# Designing a minibinder for a nucleotidyltransferase domain protein

The target is the polymerase beta nucleotidyltransferase domain-containing protein from Candidatus Viridilinea mediisalina.

Target sequence: MSVNCLMLSRTNGVMTSSRQHPMLPNDPLVALLARTCGALPFLHAALLFGSAARAALQAASDLDLALLFAEHAIPSPMDRIELQAALSQNAGREVDLIILNQASPILAFQAVKKGLLIACPDRRAYAGFVVQLISQYADFKHVRQPIEAAVLARRVYA

Starting binder: PSPEERWEAEDAVKKAELRALWREVAPLFGRVLRENPERGDELEAEVSRAAQAFVEVVDNPVPLEEHDRLIAQRKSIIAKLREALA

All structures and binding outcomes here are computed, and only experiments could confirm them.

## Helix 1 and the neighbouring helices

What does A26L do in helix 1, where the binder's Ala26 rests against target Val131 and Gln132?

Result: Predicted affinity is far lower, and the starting design remains the incumbent. No reliable binding arrangement emerges. The helices probably approach too closely here to admit a branched leucine.

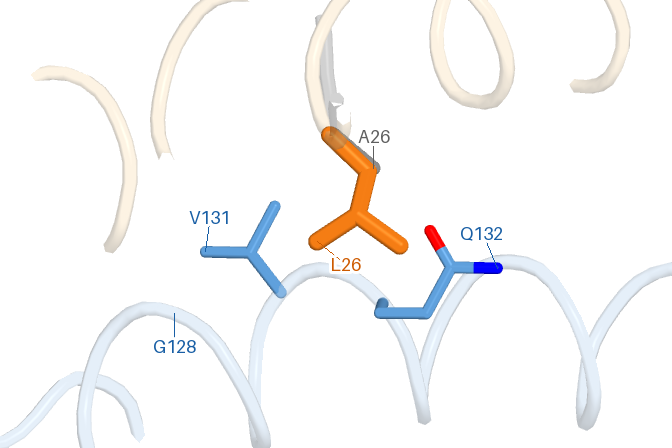
A26L beside target Gly128, Val131 and Gln132, with the old side chain gray, the new one orange and target residues blue. In every panel, a dashed line is a polar contact in that particular model; the discussion ignores those that don't recur across predictions.

Does H67Q matter, given that His67 in binder helix 3 has no lasting contact with the target?

Result: The substitution is predicted to be beneficial, and this candidate becomes the incumbent. Gln67 makes no consistent contact either, so the interface does not explain the gain.

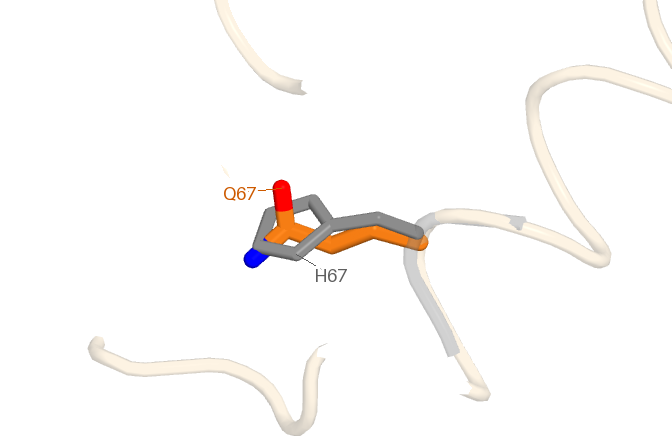
H67Q, with no target residue near enough to draw.

What happens when E44D shortens the binder's Glu44, which lies in helix 2 against target Leu8?

Result: The change is predicted to be neutral and is not kept. The binder shifts, with its Asp44 grazing target Arg123 and its Ser48 meeting target Met7. The glutamate's extra reach appears dispensable.

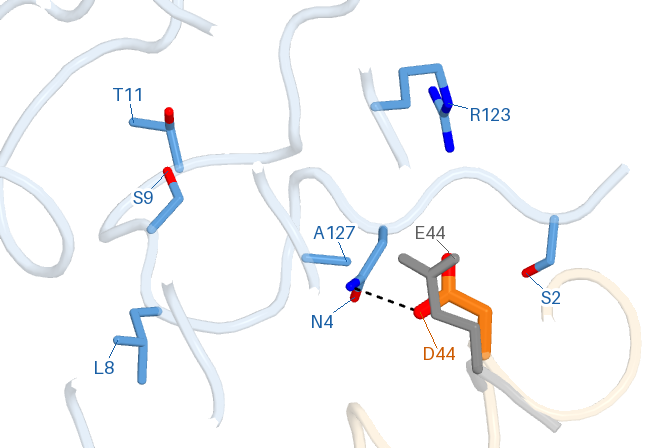
E44D near target Leu8, Arg123 and Ala127.

How does G30R fare in helix 1, where the binder's Gly30 has no regular target partner?

Result: Predicted affinity is about the same, so glycine stays. In a shifted pose, Arg30 lies along target Gly128, Val131 and Gln132 and hydrogen-bonds to Gln132. The cost of ordering a flexible arginine may cancel these gains.

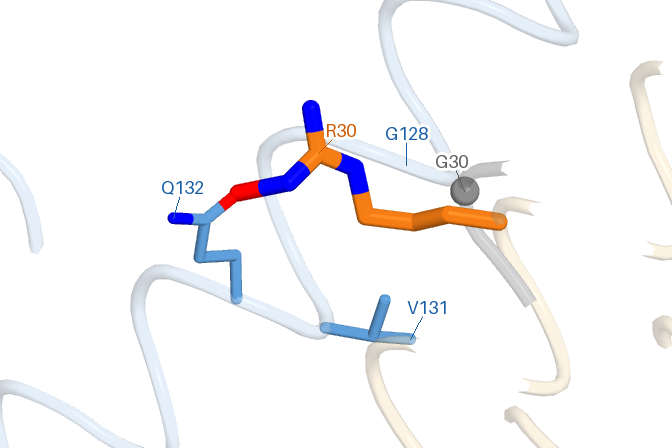
G30R beside target Gly128, Val131 and Gln132.

## In and around helix 2

What follows from F29I+P37N+S48A, when the binder's Phe29, Pro37 and Ser48 touch target Val131, Arg124 and Leu8, respectively?

Result: The candidate greatly underperforms in silico and is dropped. It has no dependable docked structure. Losing the aromatic ring or the rigid proline could disturb packing, but their effects are not separated here.

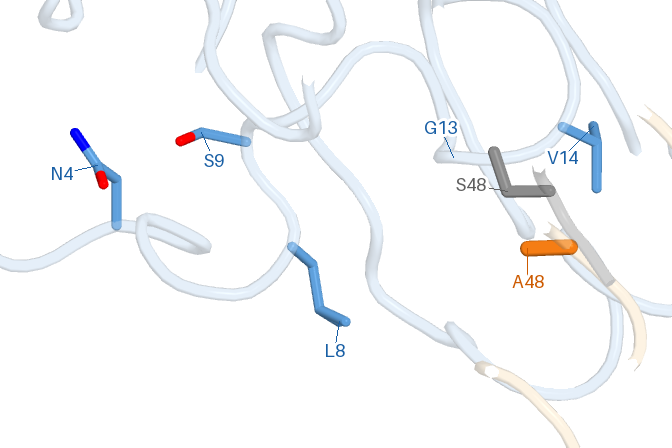
S48A near target Asn4, Leu8 and Ser9.

What about E44L+Q52E+F54Y, where binder Glu44 meets target Leu8, binder Gln52 meets target Val3, and binder Phe54 covers target Ile134 and Ala138?

Result: Predicted affinity is lower, and the incumbent stands. Tyr54 keeps the ring's partners, while Leu44 only brushes target Leu8 and Ala127, and Glu52 skims target Val3 and Ser9. Looser packing or a partly buried tyrosine hydroxyl might be responsible.

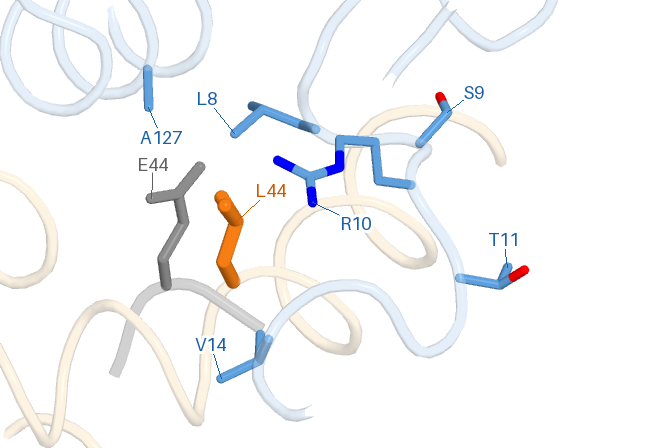
E44L near target Leu8, Val14 and Ala127.

What does S48A do alone, removing the hydroxyl from the binder serine beside target Leu8?

Result: It is predicted to be neutral and is not adopted. Ala48 has no persistent target contact, suggesting that the serine contributes little. The earlier loss with F29I+P37N+S48A therefore probably involves the other substitutions.

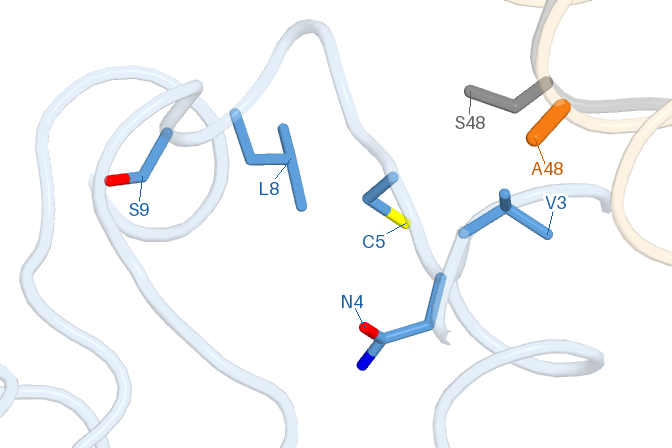
S48A beside target Val3, Leu8 and Ser9.

How does S48Y+Q52F+D59E compare? Binder Ser48 and Gln52 touch target Leu8 and Val3, respectively. Binder Asp59 forms a salt bridge with target Lys113 and both leans on and hydrogen-bonds to target Tyr137.

Result: Predicted affinity hardly changes, and the incumbent stays. Tyr48 contacts target Met15, Ala127, Val130 and Val131, Phe52 contacts target Phe109, Val130 and Ile134, and Glu59 preserves the aspartate's interactions. The binder shifts, gaining contacts around target Ala127 to Val131 while its Phe54 loses target Ile134. The new rings may simply trade one packing arrangement for another.

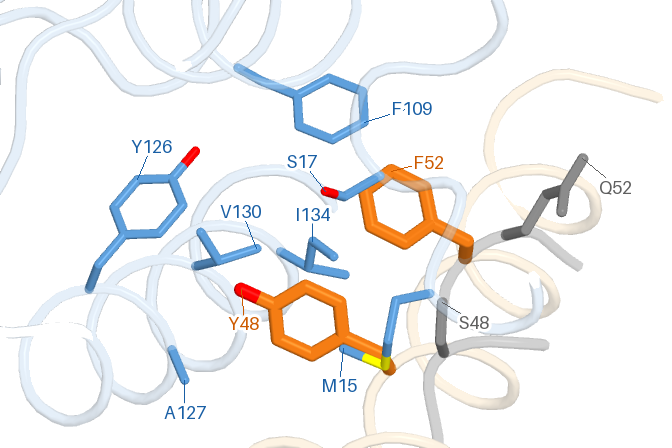
S48Y and Q52F among target Met15, Phe109, Val130 and Ile134.

What is the effect of D41N on the binder's Asp41, which forms salt bridges with target Arg123 and Arg124?

Result: The substitution is predicted to be strongly deleterious, so aspartate stays. Asn41 makes only glancing contact with those arginines. Because the two side chains are similar in size, the lost negative charge is the likely cause.

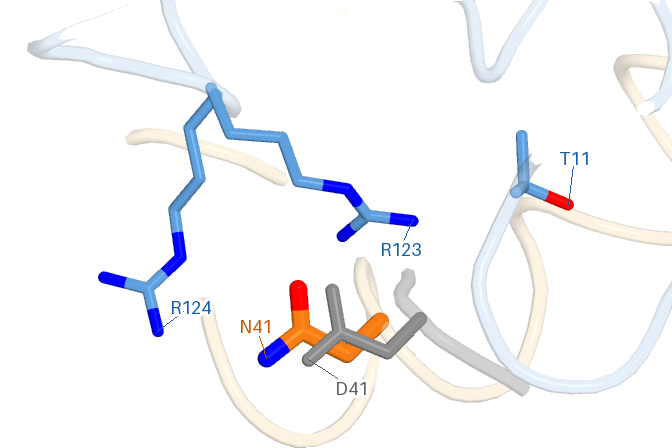
D41N beside target Arg123 and Arg124.

## Along the face of helix 1

How does R19H+F29I+D41Q fare? Binder Arg19 lies against target Ala138 and His142, hydrogen-bonding to the histidine. Binder Phe29 touches target Val131, and binder Asp41 pairs with target Arg123 and Arg124.

Result: Predicted affinity is much lower, and the candidate is discarded. Its placement on the target is uncertain. Removing the charge at position 41 could suffice, judging by D41N, though the other substitutions may contribute.

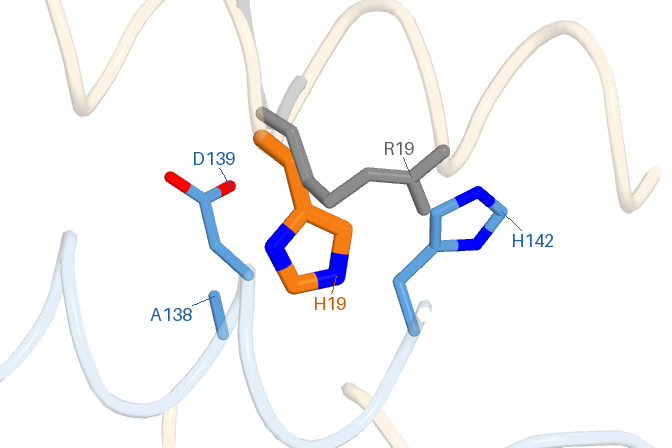
R19H near target Ala138, Asp139 and His142.

What comes of R19Y+E44D+S48E, which replaces the same arginine along with binder Glu44 and Ser48, both neighbours of target Leu8?

Result: This candidate underperforms by a wide margin in silico and is set aside. No convincing complex is modelled. Since E44D alone is neutral, suspicion falls on the lost arginine, the added acid at position 48, or the combination.

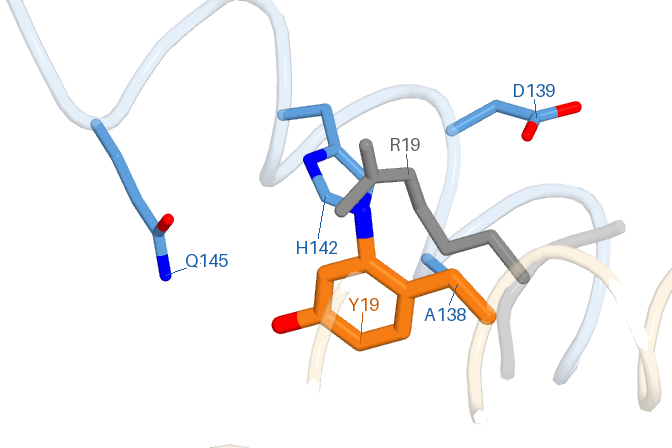
R19Y near target Ala138, Asp139, His142 and Gln145.

What does R19L do alone to the binder arginine that meets target Ala138 and His142?

Result: It is predicted to be highly deleterious, and arginine is retained. Leu19 contacts target Ala138, Asp139 and His142, but its side chain cannot hydrogen-bond. The binder also shifts, and its Asp59 loses the salt bridge to target Lys113 and the packing against target Tyr137. Arginine's long, charged side chain may help position this whole region.

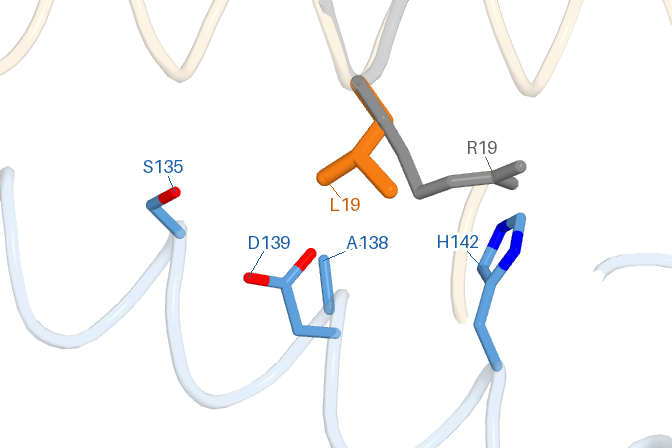
R19L beside target Ser135, Ala138, Asp139 and His142.

What happens with F29I+L33E+P37T, where binder Phe29 touches target Val131, binder Leu33 touches target Arg124 and Ala127, and binder Pro37 also meets that arginine?

Result: Predicted affinity falls sharply, leaving the incumbent in place. The binder finds no well-defined position. An acid near target Arg124 apparently cannot make up for the altered nonpolar packing. Every candidate containing F29I fares poorly, but none tests it alone.

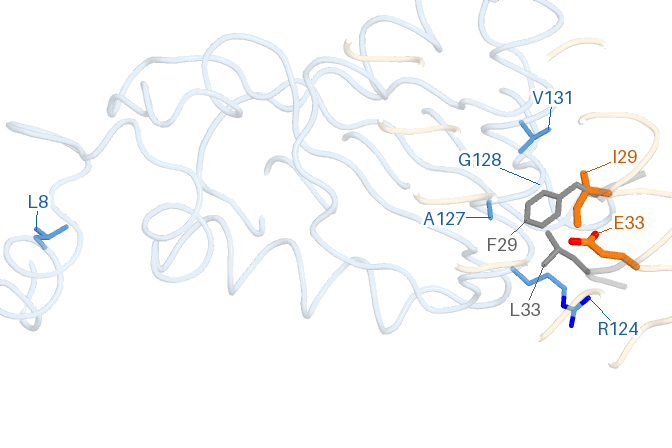
L33E and F29I near target Arg124, Ala127 and Val131.

## The middle and C-terminal part of helix 2

What does E44D+Q52D+D59E do? Binder Glu44 and Gln52 touch target Leu8 and Val3, respectively, while binder Asp59 engages target Lys113 and Tyr137.

Result: Predicted affinity is higher, and all three substitutions join H67Q in the new incumbent. Asp52 sits against target Gly13 and hydrogen-bonds to the backbone of target Val14 and Met15. Asp44 just reaches target Arg19, and Glu59 keeps the aspartate's interactions. Aspartate suits the exposed backbone NH groups at the start of a helix, making Q52D a plausible contributor, although no candidate isolates it.

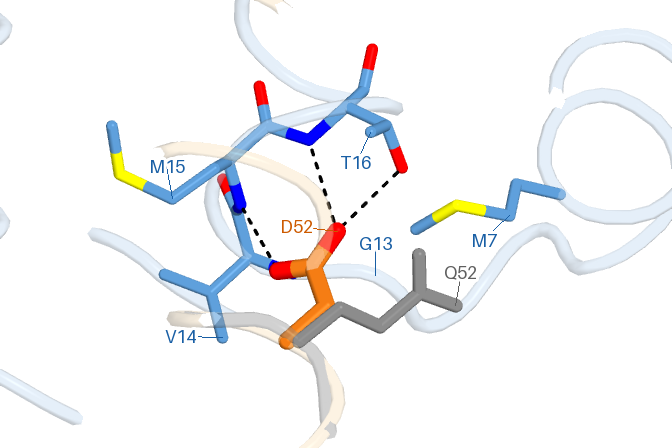
Q52D beside target Gly13, Val14 and Met15.

How does R49E+A51M+V58W compare? Binder Arg49 has no stable target partner, binder Ala51 touches target Met15, and binder Val58 sits among target Tyr137, Ala138 and Lys141.

Result: The combination is predicted to be strongly deleterious and is rejected. Glu49 remains unengaged, Met51 meets target Val130 and Ile134, and Trp58 adds target Phe109 and Ile134 to the valine's partners. As the pose shifts, binder Val55 loses target Ile134 and binder Glu59 no longer packs against target Tyr137. The bulkier side chains probably displace useful neighbours.

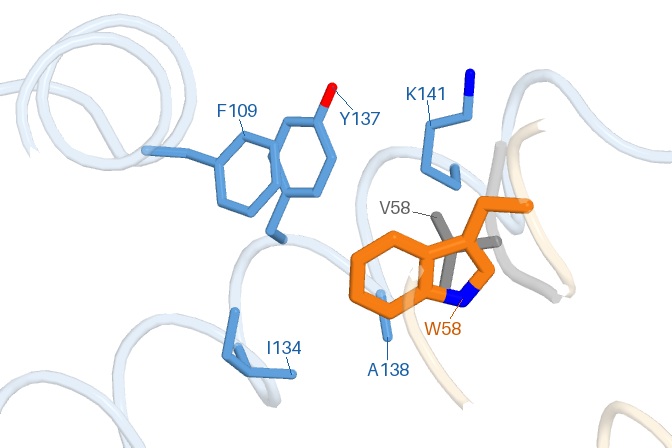
V58W among target Phe109, Ile134, Tyr137, Ala138 and Lys141.

What follows from D52T+V58I+E59Q? Binder Asp52 holds the backbone of target Val14 and Met15, binder Val58 meets target Tyr137, Ala138 and Lys141, and binder Glu59 engages target Lys113 and Tyr137.

Result: The candidate underperforms in silico and is not kept. Ile58 retains the valine's partners, but Thr52 has no steady partner, and Gln59 makes only a hydrogen bond to target Lys113. The missing backbone bonds and salt bridge may both count.

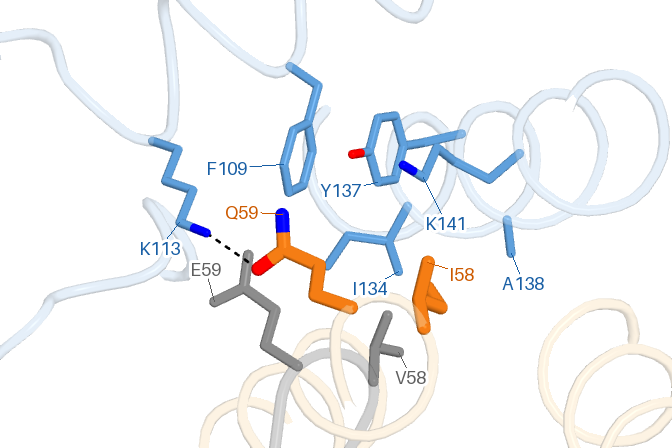
V58I and E59Q near target Lys113, Tyr137, Ala138 and Lys141.

## The whole interface

The best design carries E44D+Q52D+D59E+H67Q and has higher predicted affinity than the start, with a confidently modelled interface.

Final binder: PSPEERWEAEDAVKKAELRALWREVAPLFGRVLRENPERGDELDAEVSRAADAFVEVVENPVPLEEQDRLIAQRKSIIAKLREALA

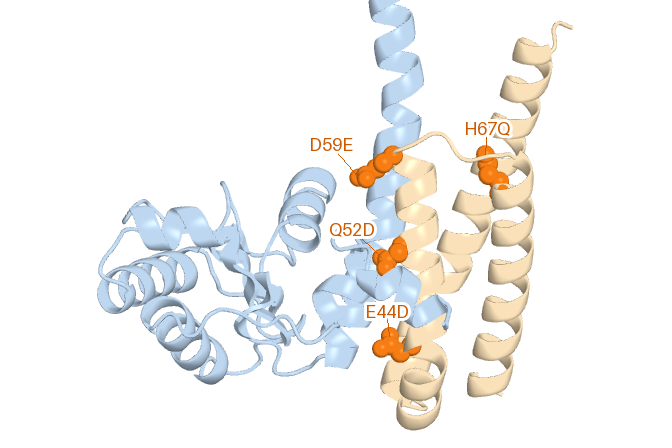
The final complex, with the target pale blue, the binder pale orange and the side chains that differ from the start as orange spheres.

The predictions most clearly favor three binder residues: Arg19 hydrogen-bonding to target His142, a small Ala26 against target Val131 and Gln132, and a negative Asp41 beside target Arg124. With less direct evidence, they favor Asp52 at the backbone of target Val14 and Met15, and an acid at binder position 59 for target Lys113 and Tyr137.

Nonpolar packing comes from binder Trp22, Phe29, Leu33, Pro37, Ala51, Phe54, Val55 and Val58, much of it around target Val131, Ile134 and Ala138. Binder Arg23 adds a salt bridge to target Asp139. None of these binder residues is varied alone, so their individual importance is inferred.

The predictions argue against removing the charge at binder position 19 or 41, putting leucine at 26, or enlarging 51 and 58 together. Positions 30, 44 and 48 tolerate some change, but extra contacts do not by themselves raise predicted affinity.